User: The target is a bacterial HTH deoR-type domain-containing protein.

Target sequence: MNTTDRRMEIINILLVRRRTTARELAEEFGVTTRTIRNDIQALSPGYPIYTQQGGAGGIFIGEDYKPYINTLSSDELDTLCEIYRQAEGTHKKILLQILNKYGPDKLEV

Starting antibody Fv, numbered sequentially along each chain: VH: EVQLVESGGDLVKPGGSLKLSCAASRFTFDQYAMSWVRQTPDKRLEWVATIDTDEGDIYYPDSVKGRFTISRDNAKNTLYLQMSSLRSEDTAMYYCAREYIDYIEYWGQGTSVTVSS VL: DVVMTQTPLSLPVSLGDQASISCRSSQSLVDIDGENSLHWYLQKPGQSPKVLMYKVSNRFSGVSDRFSGSGSGTDFTLKISRVEAEDLGVYFCSQLVGNPLTFGAGTKLELK

Modelled complex:
């Protein structure tokens, strides 16, 4: 995976997980934390990335940064909500992530 | 134990070029970032270059950027430093190093480079 | 660039003394994971440097428990509870909270 693709995937990971660490990213991408730290430094001017200290610390993206919010059509939203209500286990978890990423800001299901 | 053996240090004139090599053994070379760190005659340590596990992720300080090229051959377990446009301030003992996270975990024995008229 | 300032530059001791070496950084060394990027190396006479401590207080494999490290943010200390002959040499601190990786100028631990 090239540098540009890796950096875009870091943003996608943050949009889904809201929090990660340099160690976790390094393991997932098969690079060292030196490379991840450089990636975060390069991304910071263009994205609301911040870090926190301590045991609950790590790399975060701003809670209000939702670039894909409200991008589902009415039919897409209705269909995904129906599938979500019937889903179980891992499928229900992933469907909720999709709805949170692309659906309305305060979606109630 | 990790073994790092540098070679290729020499006396060169200003403006000259030199290629250093580091033979690595007793660890899985392709799983580690590798660095060059130099020690100047006043005994100060200065980081020179780092290359990650693949050849696409390379870092230099401003003092050597554009003049030095770090590379690695994972099939030969060898780290390289191609130096060009050498200056007197590049005179130093050059150490091959295995980087871990944010520190230098293992250091080689060094190879001496002298840049003098 | 993060400047690392070590004090003292020379530390004469007698064997058995306690020794204390300071490292101060020009900016916080707390990294993106919330840990302090402060490490210590020892270069014995005629040898290359070797890592001694990492992340402030963690001893590298084979390092005596006579060594302890402390501090956070910008002020850090390395202590040796009872100096032995094998402890003599130059101690360097380092950081990589951001590029470039930088070192202190060193503290020479030597006999009086």
């Amino acid at each position: 995976m090239n540098t540009t693709d890796r950096r875009m995937e870091i943003i996608n990971i943050l949009l889904v997980r809201r929090r990660t660490t340099a160690r976790e990213l390094a393991e997932e991408f098969g690079v060292t934390t030196r490379t991840i730290r450089n990636d975060i430094q390069a991304l910071s001017p263009g994205y609301p990335i911040y870090t926190q200290q301590g045991g609950a610390g790590g790399i975060f993206i701003g809670e209000d940064y939702k670039p894909y919010i409200n991008t589902l059509s009415s039919d897409e939203l209705d269909t995904l909500c129906e599938i979500y209500r019937q889903a179980e286990g891992t499928h229900k978890k992933i469907l909720l992530q999709i709805l949170n990423k692309y659906g309305p800001d305060k979606l109630e299901v | 134990e990790v073994q790092l053996v540098e070679s290729g240090g020499d006396l060169v004139k200003p403006g000259g070029s030199l290629k250093l090599s580091c033979a690595a053994s007793r660890f899985t070379f392709d799983q580690y970032a590798m660095s060059w760190v130099r020690q100047t005659p006043d005994k100060r340590l200065e980081w020179v270059a780092t290359i990650d596990t693949d050849e696409g992720d390379i870092y230099y300080p401003d003092s050597v950027k554009g003049r030095f090229t770090i590379s690695r051959d994972n099939a030969k377990n060898t780290l390289y430093l191609q130096m060009s446009s050498l200056r007197s301030e590049d005179t130093a003992m050059y150490y091959c190093a295995r980087e871990y996270i944010d520190y230098i975990e293992y250091w080689g024995q060094g190879t001496s480079v002298t840049v003098s008229s | 660039d993060v400047v690392m300032t070590q004090t003292p530059l020379s530390l004469p001791v007698s064997l058995g003394d306690q020794a204390s070496i300071s490292c101060r950084s020009s900016q916080s060394l707390v990294d993106i994971d919330g840990e302090n990027s402060l490490h210590w190396y020892l270069q014995k006479p005629g040898q290359s440097p070797k890592v001694l401590m990492y992340k402030v207080s963690n001893r590298f494999s084979g390092v005596s428990d006579r060594f302890s490290g402390s501090g956070s943010g910008t002020d850090f200390t390395l202590k040796i509870s009872r100096v032995e002959a094998e402890d003599l040499g130059v101690y360097f601190c380092s950081q990589l909270v951001g590029n470039p990786l930088t070192f202190g100028a060193g503290t020479k631990l030597e006999l009086k």

Reply: Every structure and outcome here is computed, with designs judged at their predicted interfaces rather than measured.

User: What does H:p.Tyr59Asn do, in heavy-chain CDR-H2?

Reply: Predicted affinity is about the same, so the start remains the running best. Asparagine still rests against the target's Arg34 but loses tyrosine's hydrogen bond to Thr35, which appears dispensable.

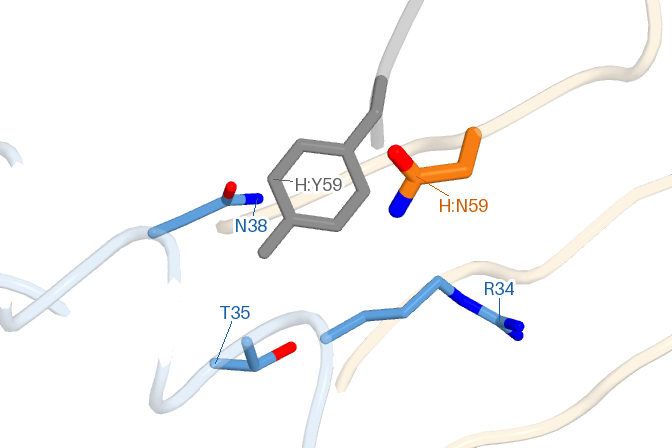
H:p.Tyr59Asn near Arg34, Thr35 and Asn38, with the old side chain gray, the new one orange and target residues blue. These views use one predicted model apiece and draw its polar contacts as dashes; some don't hold up in repeat predictions, and the text doesn't count them.

User: And H:p.Ile101Asp, in CDR-H3?

Reply: It is a comparable predicted binder and is not kept. Isoleucine only grazes the target's Arg23 and Thr33, while aspartate forms a salt bridge with Arg37. The pose also shifts, bringing L:Lys55 near that arginine, and this repulsion may offset the gain.

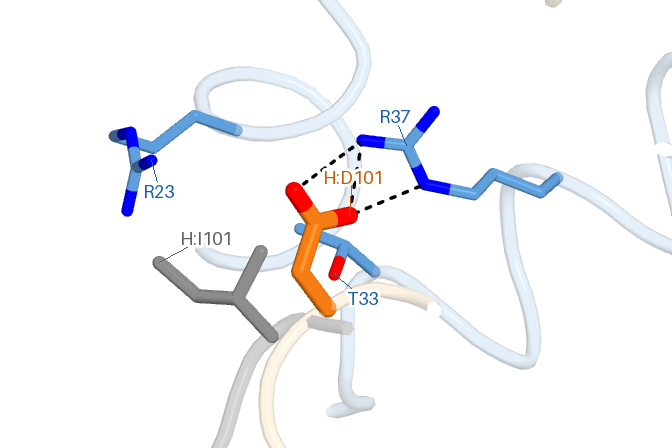
H:p.Ile101Asp with target Arg23, Thr33 and Arg37.

User: What about L:p.Ile32Thr, in light-chain CDR-L1?

Reply: It is expected to make little difference, and the running best stands. Isoleucine's packing against the target's Ala22, Arg37 and Ile59 gives way to a hydrogen bond between the backbones of L:Thr32 and Gly58, apparently an even trade.

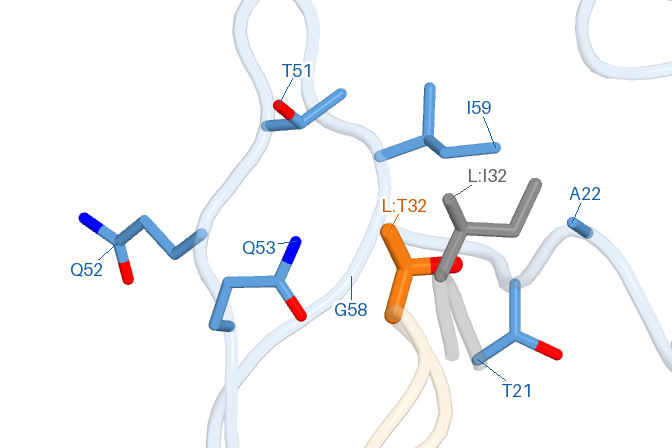
L:p.Ile32Thr with target Ala22, Gly58 and Ile59.

User: How does L:p.Leu96Gly fare, in CDR-L3?

Reply: Predicted affinity hardly moves, so leucine stays. Its packing on the target's Arg34 and its backbone hydrogen bond to Arg37 disappear, but L:Leu101 now meets Arg34, perhaps compensating.

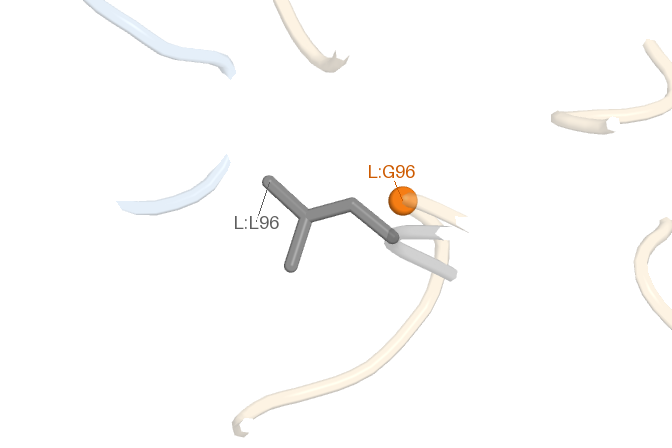
L:p.Leu96Gly, with no target residue close enough to draw.

User: And L:p.Leu101Ile, in the same loop?

Reply: This is a better predicted binder and becomes the running best. Leucine scarcely reaches the target's Arg34, whereas isoleucine packs against it. Branching nearer the backbone may fit the arginine's nonpolar stem better, although H:Trp47 and H:Tyr59 lose their packing there.

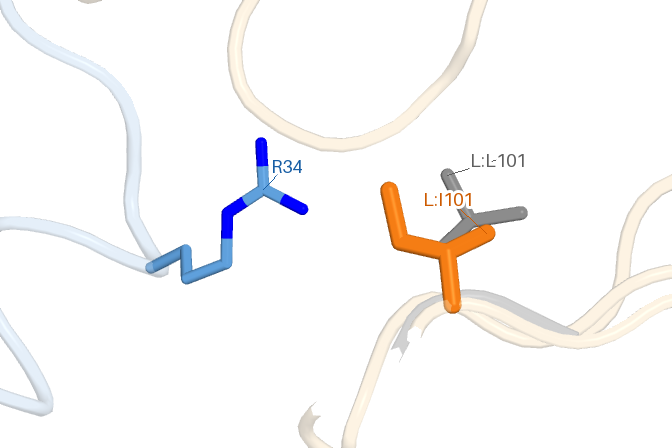
L:p.Leu101Ile with target Arg34.

User: What happens with H:p.Asp54Pro, in CDR-H2?

Reply: It is expected to hurt and is dropped. Aspartate's salt bridge with the target's Arg6 is lost, proline merely brushes Met1, and H:Asp57 stops packing on Thr35. Proline offers no polar side chain and restricts the backbone, either of which could matter.

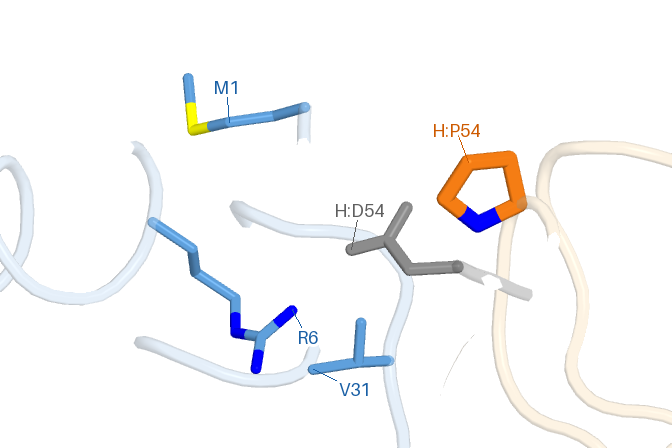
H:p.Asp54Pro with target Met1, Arg6 and Val31.

User: What about L:p.Ile32Asp?

Reply: Predicted affinity is much higher, making this the running best. Isoleucine lies against the target's Thr51 and Ile59. Aspartate instead packs on Thr21 and Gly58, hydrogen-bonds to the Ala22 backbone, and pairs its own backbone with Gly58. Neighbouring L:Asp31 gains salt bridges with Arg23 and Arg37.

Threonine made the Gly58 bond without benefit, so the carboxylate, a good acceptor for backbone NH groups, is probably what matters.

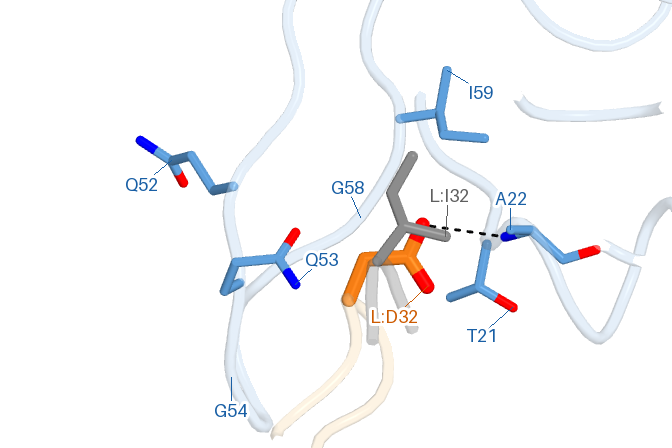
L:p.Ile32Asp with target Thr21, Ala22, Gly58 and Ile59.

User: And H:p.Ile101Gln?

Reply: That gives a far poorer predicted binder, so it is discarded. In the running best, isoleucine now packs on the target's Arg23, Ala26 and Glu27 and shares a backbone hydrogen bond with Thr33. Flexible, polar glutamine holds no steady contact. The position seems to matter more now than when aspartate replaced a loosely engaged isoleucine.

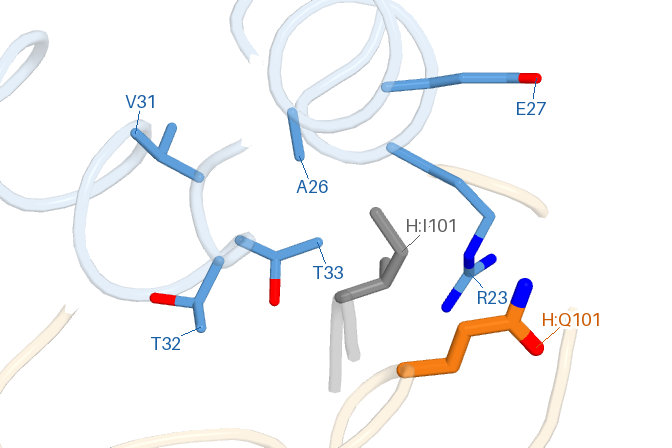
H:p.Ile101Gln with target Arg23, Ala26, Glu27 and Thr33.

User: What does H:p.Asp54Ser do?

Reply: It leaves predicted affinity roughly level and is not adopted. Aspartate's hydrogen bonds to the target's Thr3 are exchanged for serine's to Arg6 and the Met1 backbone. Taken with proline, this suggests that a small polar residue suffices, charged or not.

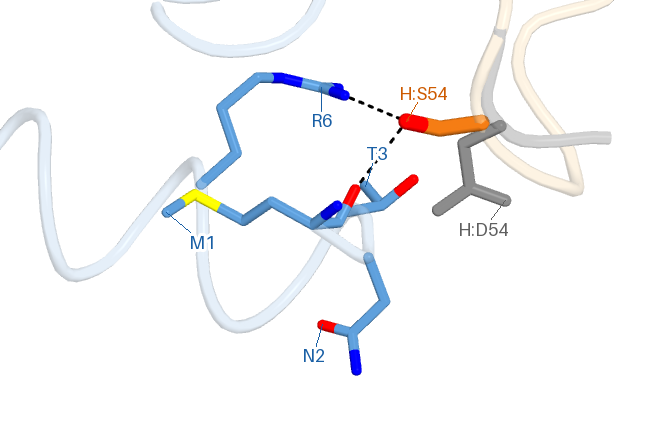
H:p.Asp54Ser with target Met1, Thr3 and Arg6.

User: What about H:p.Asp102Gln/L:p.Gly34Thr, in CDR-H3 and CDR-L1?

Reply: The pair is expected to hurt badly, and neither is kept. H:102 trades its salt bridge with the target's Arg23 for packing on Thr33. L:34 trades a backbone hydrogen bond with Gly54 for packing on Gly55. L:Asp31 also loses its bonds to Arg23 and Gly54. Either substitution, or both, could be responsible.

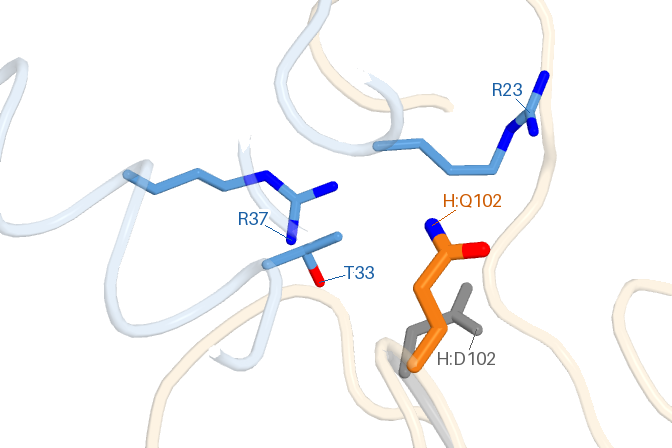
H:p.Asp102Gln with target Arg23, Thr33 and Arg37.

User: And H:p.Asp52Gln, in CDR-H2?

Reply: Predicted affinity falls sharply, so aspartate stays. Glutamine still hydrogen-bonds to the target's Thr32 and Thr35 but loses the bond to the Thr32 backbone, while H:Asp54 lets go of Thr3. A short carboxylate probably fits the start of this target helix in a way the longer, neutral amide cannot.

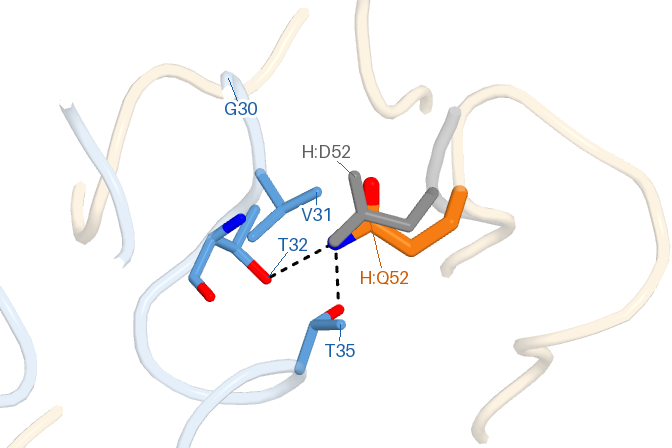
H:p.Asp52Gln with target Val31, Thr32 and Thr35.

User: How does L:p.Asp31Thr/L:p.Asn99Asp fare, in CDR-L1 and CDR-L3?

Reply: It is a better predicted binder, and both substitutions enter the running best. L:31 gives up salt bridges with the target's Arg23 and Arg37 but keeps its backbone bond to Gly54. L:99 goes from skimming Arg34 to forming a salt bridge with it. That charge pair is a plausible cause, but neither substitution is tested alone.

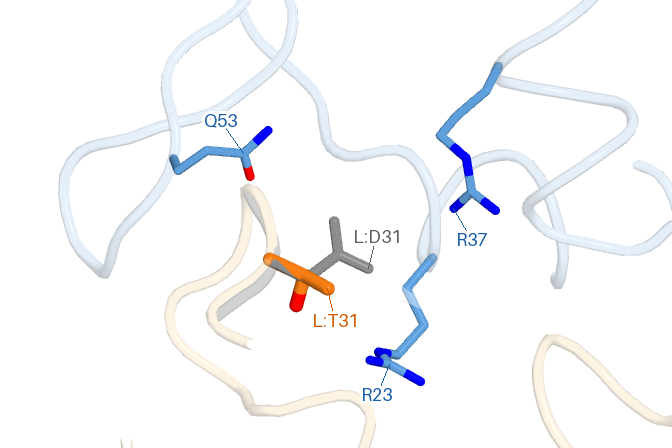
L:p.Asp31Thr with target Arg23, Arg37 and Gln53.

User: What about H:p.Asp54Ser/H:p.Ile101Gln?

Reply: Predicted affinity is lower, and the running best is unchanged. Serine loses aspartate's hydrogen bonds to the target's Thr3. Glutamine loses isoleucine's packing on Ala26 and Glu27 and its backbone bonds to Thr33. Both new residues make only glancing contact. The earlier single substitutions point to glutamine as the likelier cause.

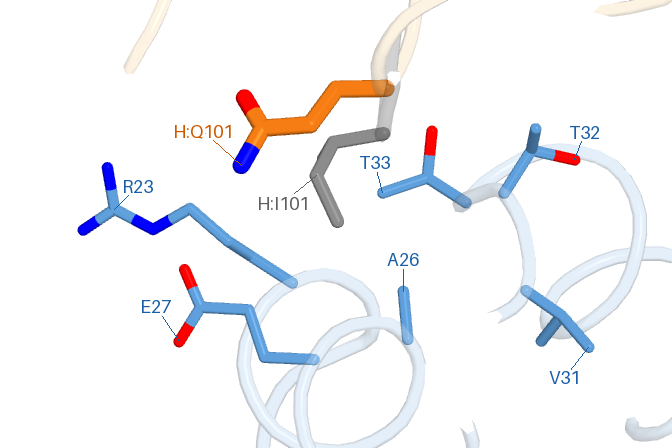
H:p.Ile101Gln, from the paired design, with target Ala26, Glu27 and Thr33.

User: And H:p.Ile101Gln alone, on this running best?

Reply: It is a much poorer predicted binder and is set aside. One hydrogen bond to the target's Glu27 replaces isoleucine's packing and its bonds to Thr33, and H:Asp102 loses its salt bridge with Arg23. Isoleucine may hold this loop in place. The contacts do not explain why the loss is smaller alongside H:Ser54.

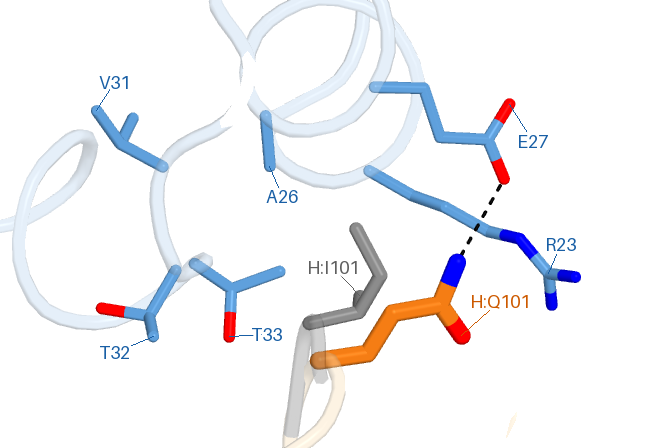
H:p.Ile101Gln alone, with target Arg23, Ala26, Glu27 and Thr33.

User: What does L:p.Val97Glu do, in CDR-L3?

Reply: It is expected neither to help nor to hurt, and is not carried forward. Valine hardly reaches the target's Arg37, while glutamate adds packing, a salt bridge and a backbone hydrogen bond there. However, Arg34 loses its salt bridge with H:Glu99 and its packing with H:Trp47 and H:Thr50, which may cancel the benefit.

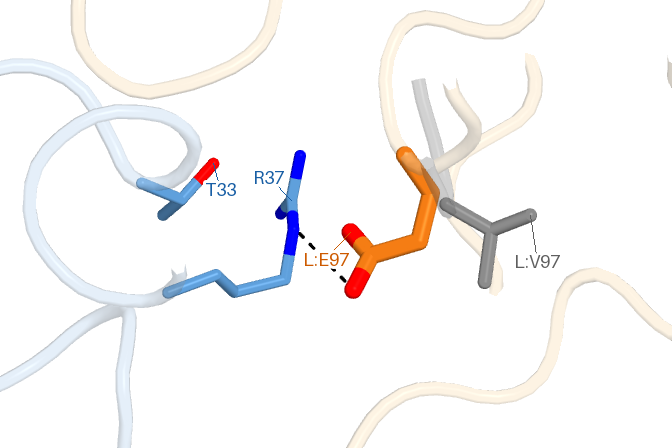
L:p.Val97Glu with target Thr33 and Arg37.

User: And L:p.Asp32Val?

Reply: Predicted affinity is far lower, so aspartate remains. Its hydrogen bonds with the target's Ala22, Gln53 and Gly58 all vanish, leaving valine packed only on Thr51. Like isoleucine, valine has no side-chain acceptor, supporting the idea that this site prefers a carboxylate.

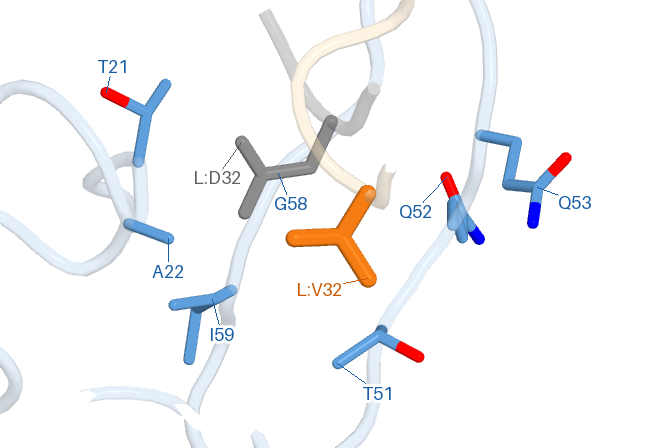
L:p.Asp32Val with target Ala22, Thr51, Gln53 and Gly58.

User: What about H:p.Asp57Glu/L:p.Thr31Ser, in CDR-H2 and CDR-L1?

Reply: Together they are expected to hurt, and neither is retained. Glutamate keeps aspartate's contacts with the target's Thr3, Arg6 and Thr35, stays near the like-charged Asp39, and adds packing on Arg6. Serine keeps the backbone bond to Gly54. H:Asp54 loses a hydrogen bond to Thr3 but gains a salt bridge with Arg6, so the contacts offer no clear explanation.

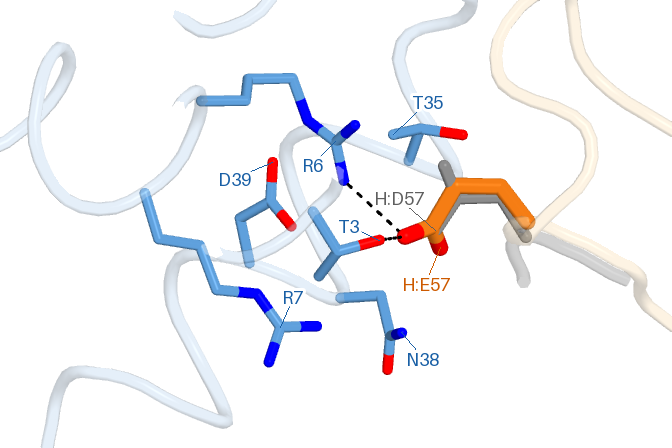
H:p.Asp57Glu with target Thr3, Arg6, Thr35 and Asp39.

User: And L:p.Leu96Gly on the present running best?

Reply: Predicted affinity is essentially unchanged, and leucine stays. Its packing on the target's Arg34 disappears, as does that of H:Thr50 and L:Ile101. Nothing obviously compensates, so this leucine appears to contribute little.

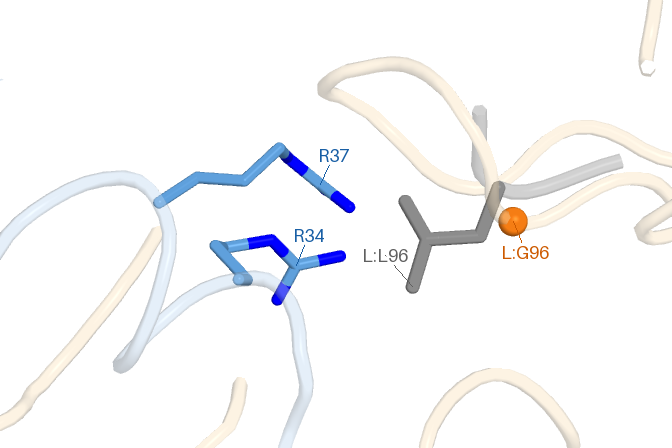
L:p.Leu96Gly with target Arg34 and Arg37.

User: Which design is best overall, and what does this target want?

Reply: The best carries L:p.Asp31Thr/L:p.Ile32Asp/L:p.Asn99Asp/L:p.Leu101Ile. It is a far better predicted binder than the start, with a confidently modelled interface.

Final sequence: VH: EVQLVESGGDLVKPGGSLKLSCAASRFTFDQYAMSWVRQTPDKRLEWVATIDTDEGDIYYPDSVKGRFTISRDNAKNTLYLQMSSLRSEDTAMYYCAREYIDYIEYWGQGTSVTVSS VL: DVVMTQTPLSLPVSLGDQASISCRSSQSLVTDDGENSLHWYLQKPGQSPKVLMYKVSNRFSGVSDRFSGSGSGTDFTLKISRVEAEDLGVYFCSQLVGDPITFGAGTKLELK

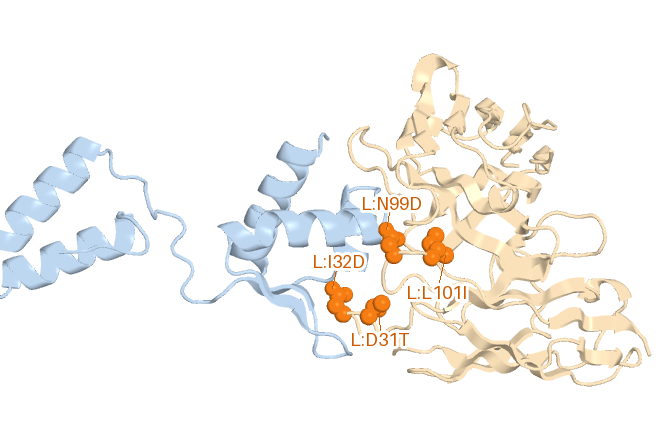
The final complex, with the target pale blue, the binder pale orange and side chains that differ from the start as orange spheres.

The predictions favor short acidic side chains where they can meet the target's backbone: L:Asp32 at Ala22 and H:Asp52 at Thr32. They also favor branched, nonpolar isoleucine at H:101, against Ala26 and Glu27, and at L:101, against Arg34.

The favored design offers acids to the target's arginines, with H:Glu99 and L:Asp99 at Arg34, H:Asp102 at Arg23 and H:Asp57 at Arg6, and its L:Thr31 and L:Gly34 backbones bond to Gly54. The separate contributions of these residues are unresolved. Extra salt bridges to Arg37 bring no predicted gain by themselves, while H:59 tolerates asparagine, L:96 glycine and H:54 serine.

The predictions argue against hydrophobic residues at L:32, glutamine at H:52 or H:101, proline at H:54, and the pairs H:p.Asp102Gln/L:p.Gly34Thr and H:p.Asp57Glu/L:p.Thr31Ser.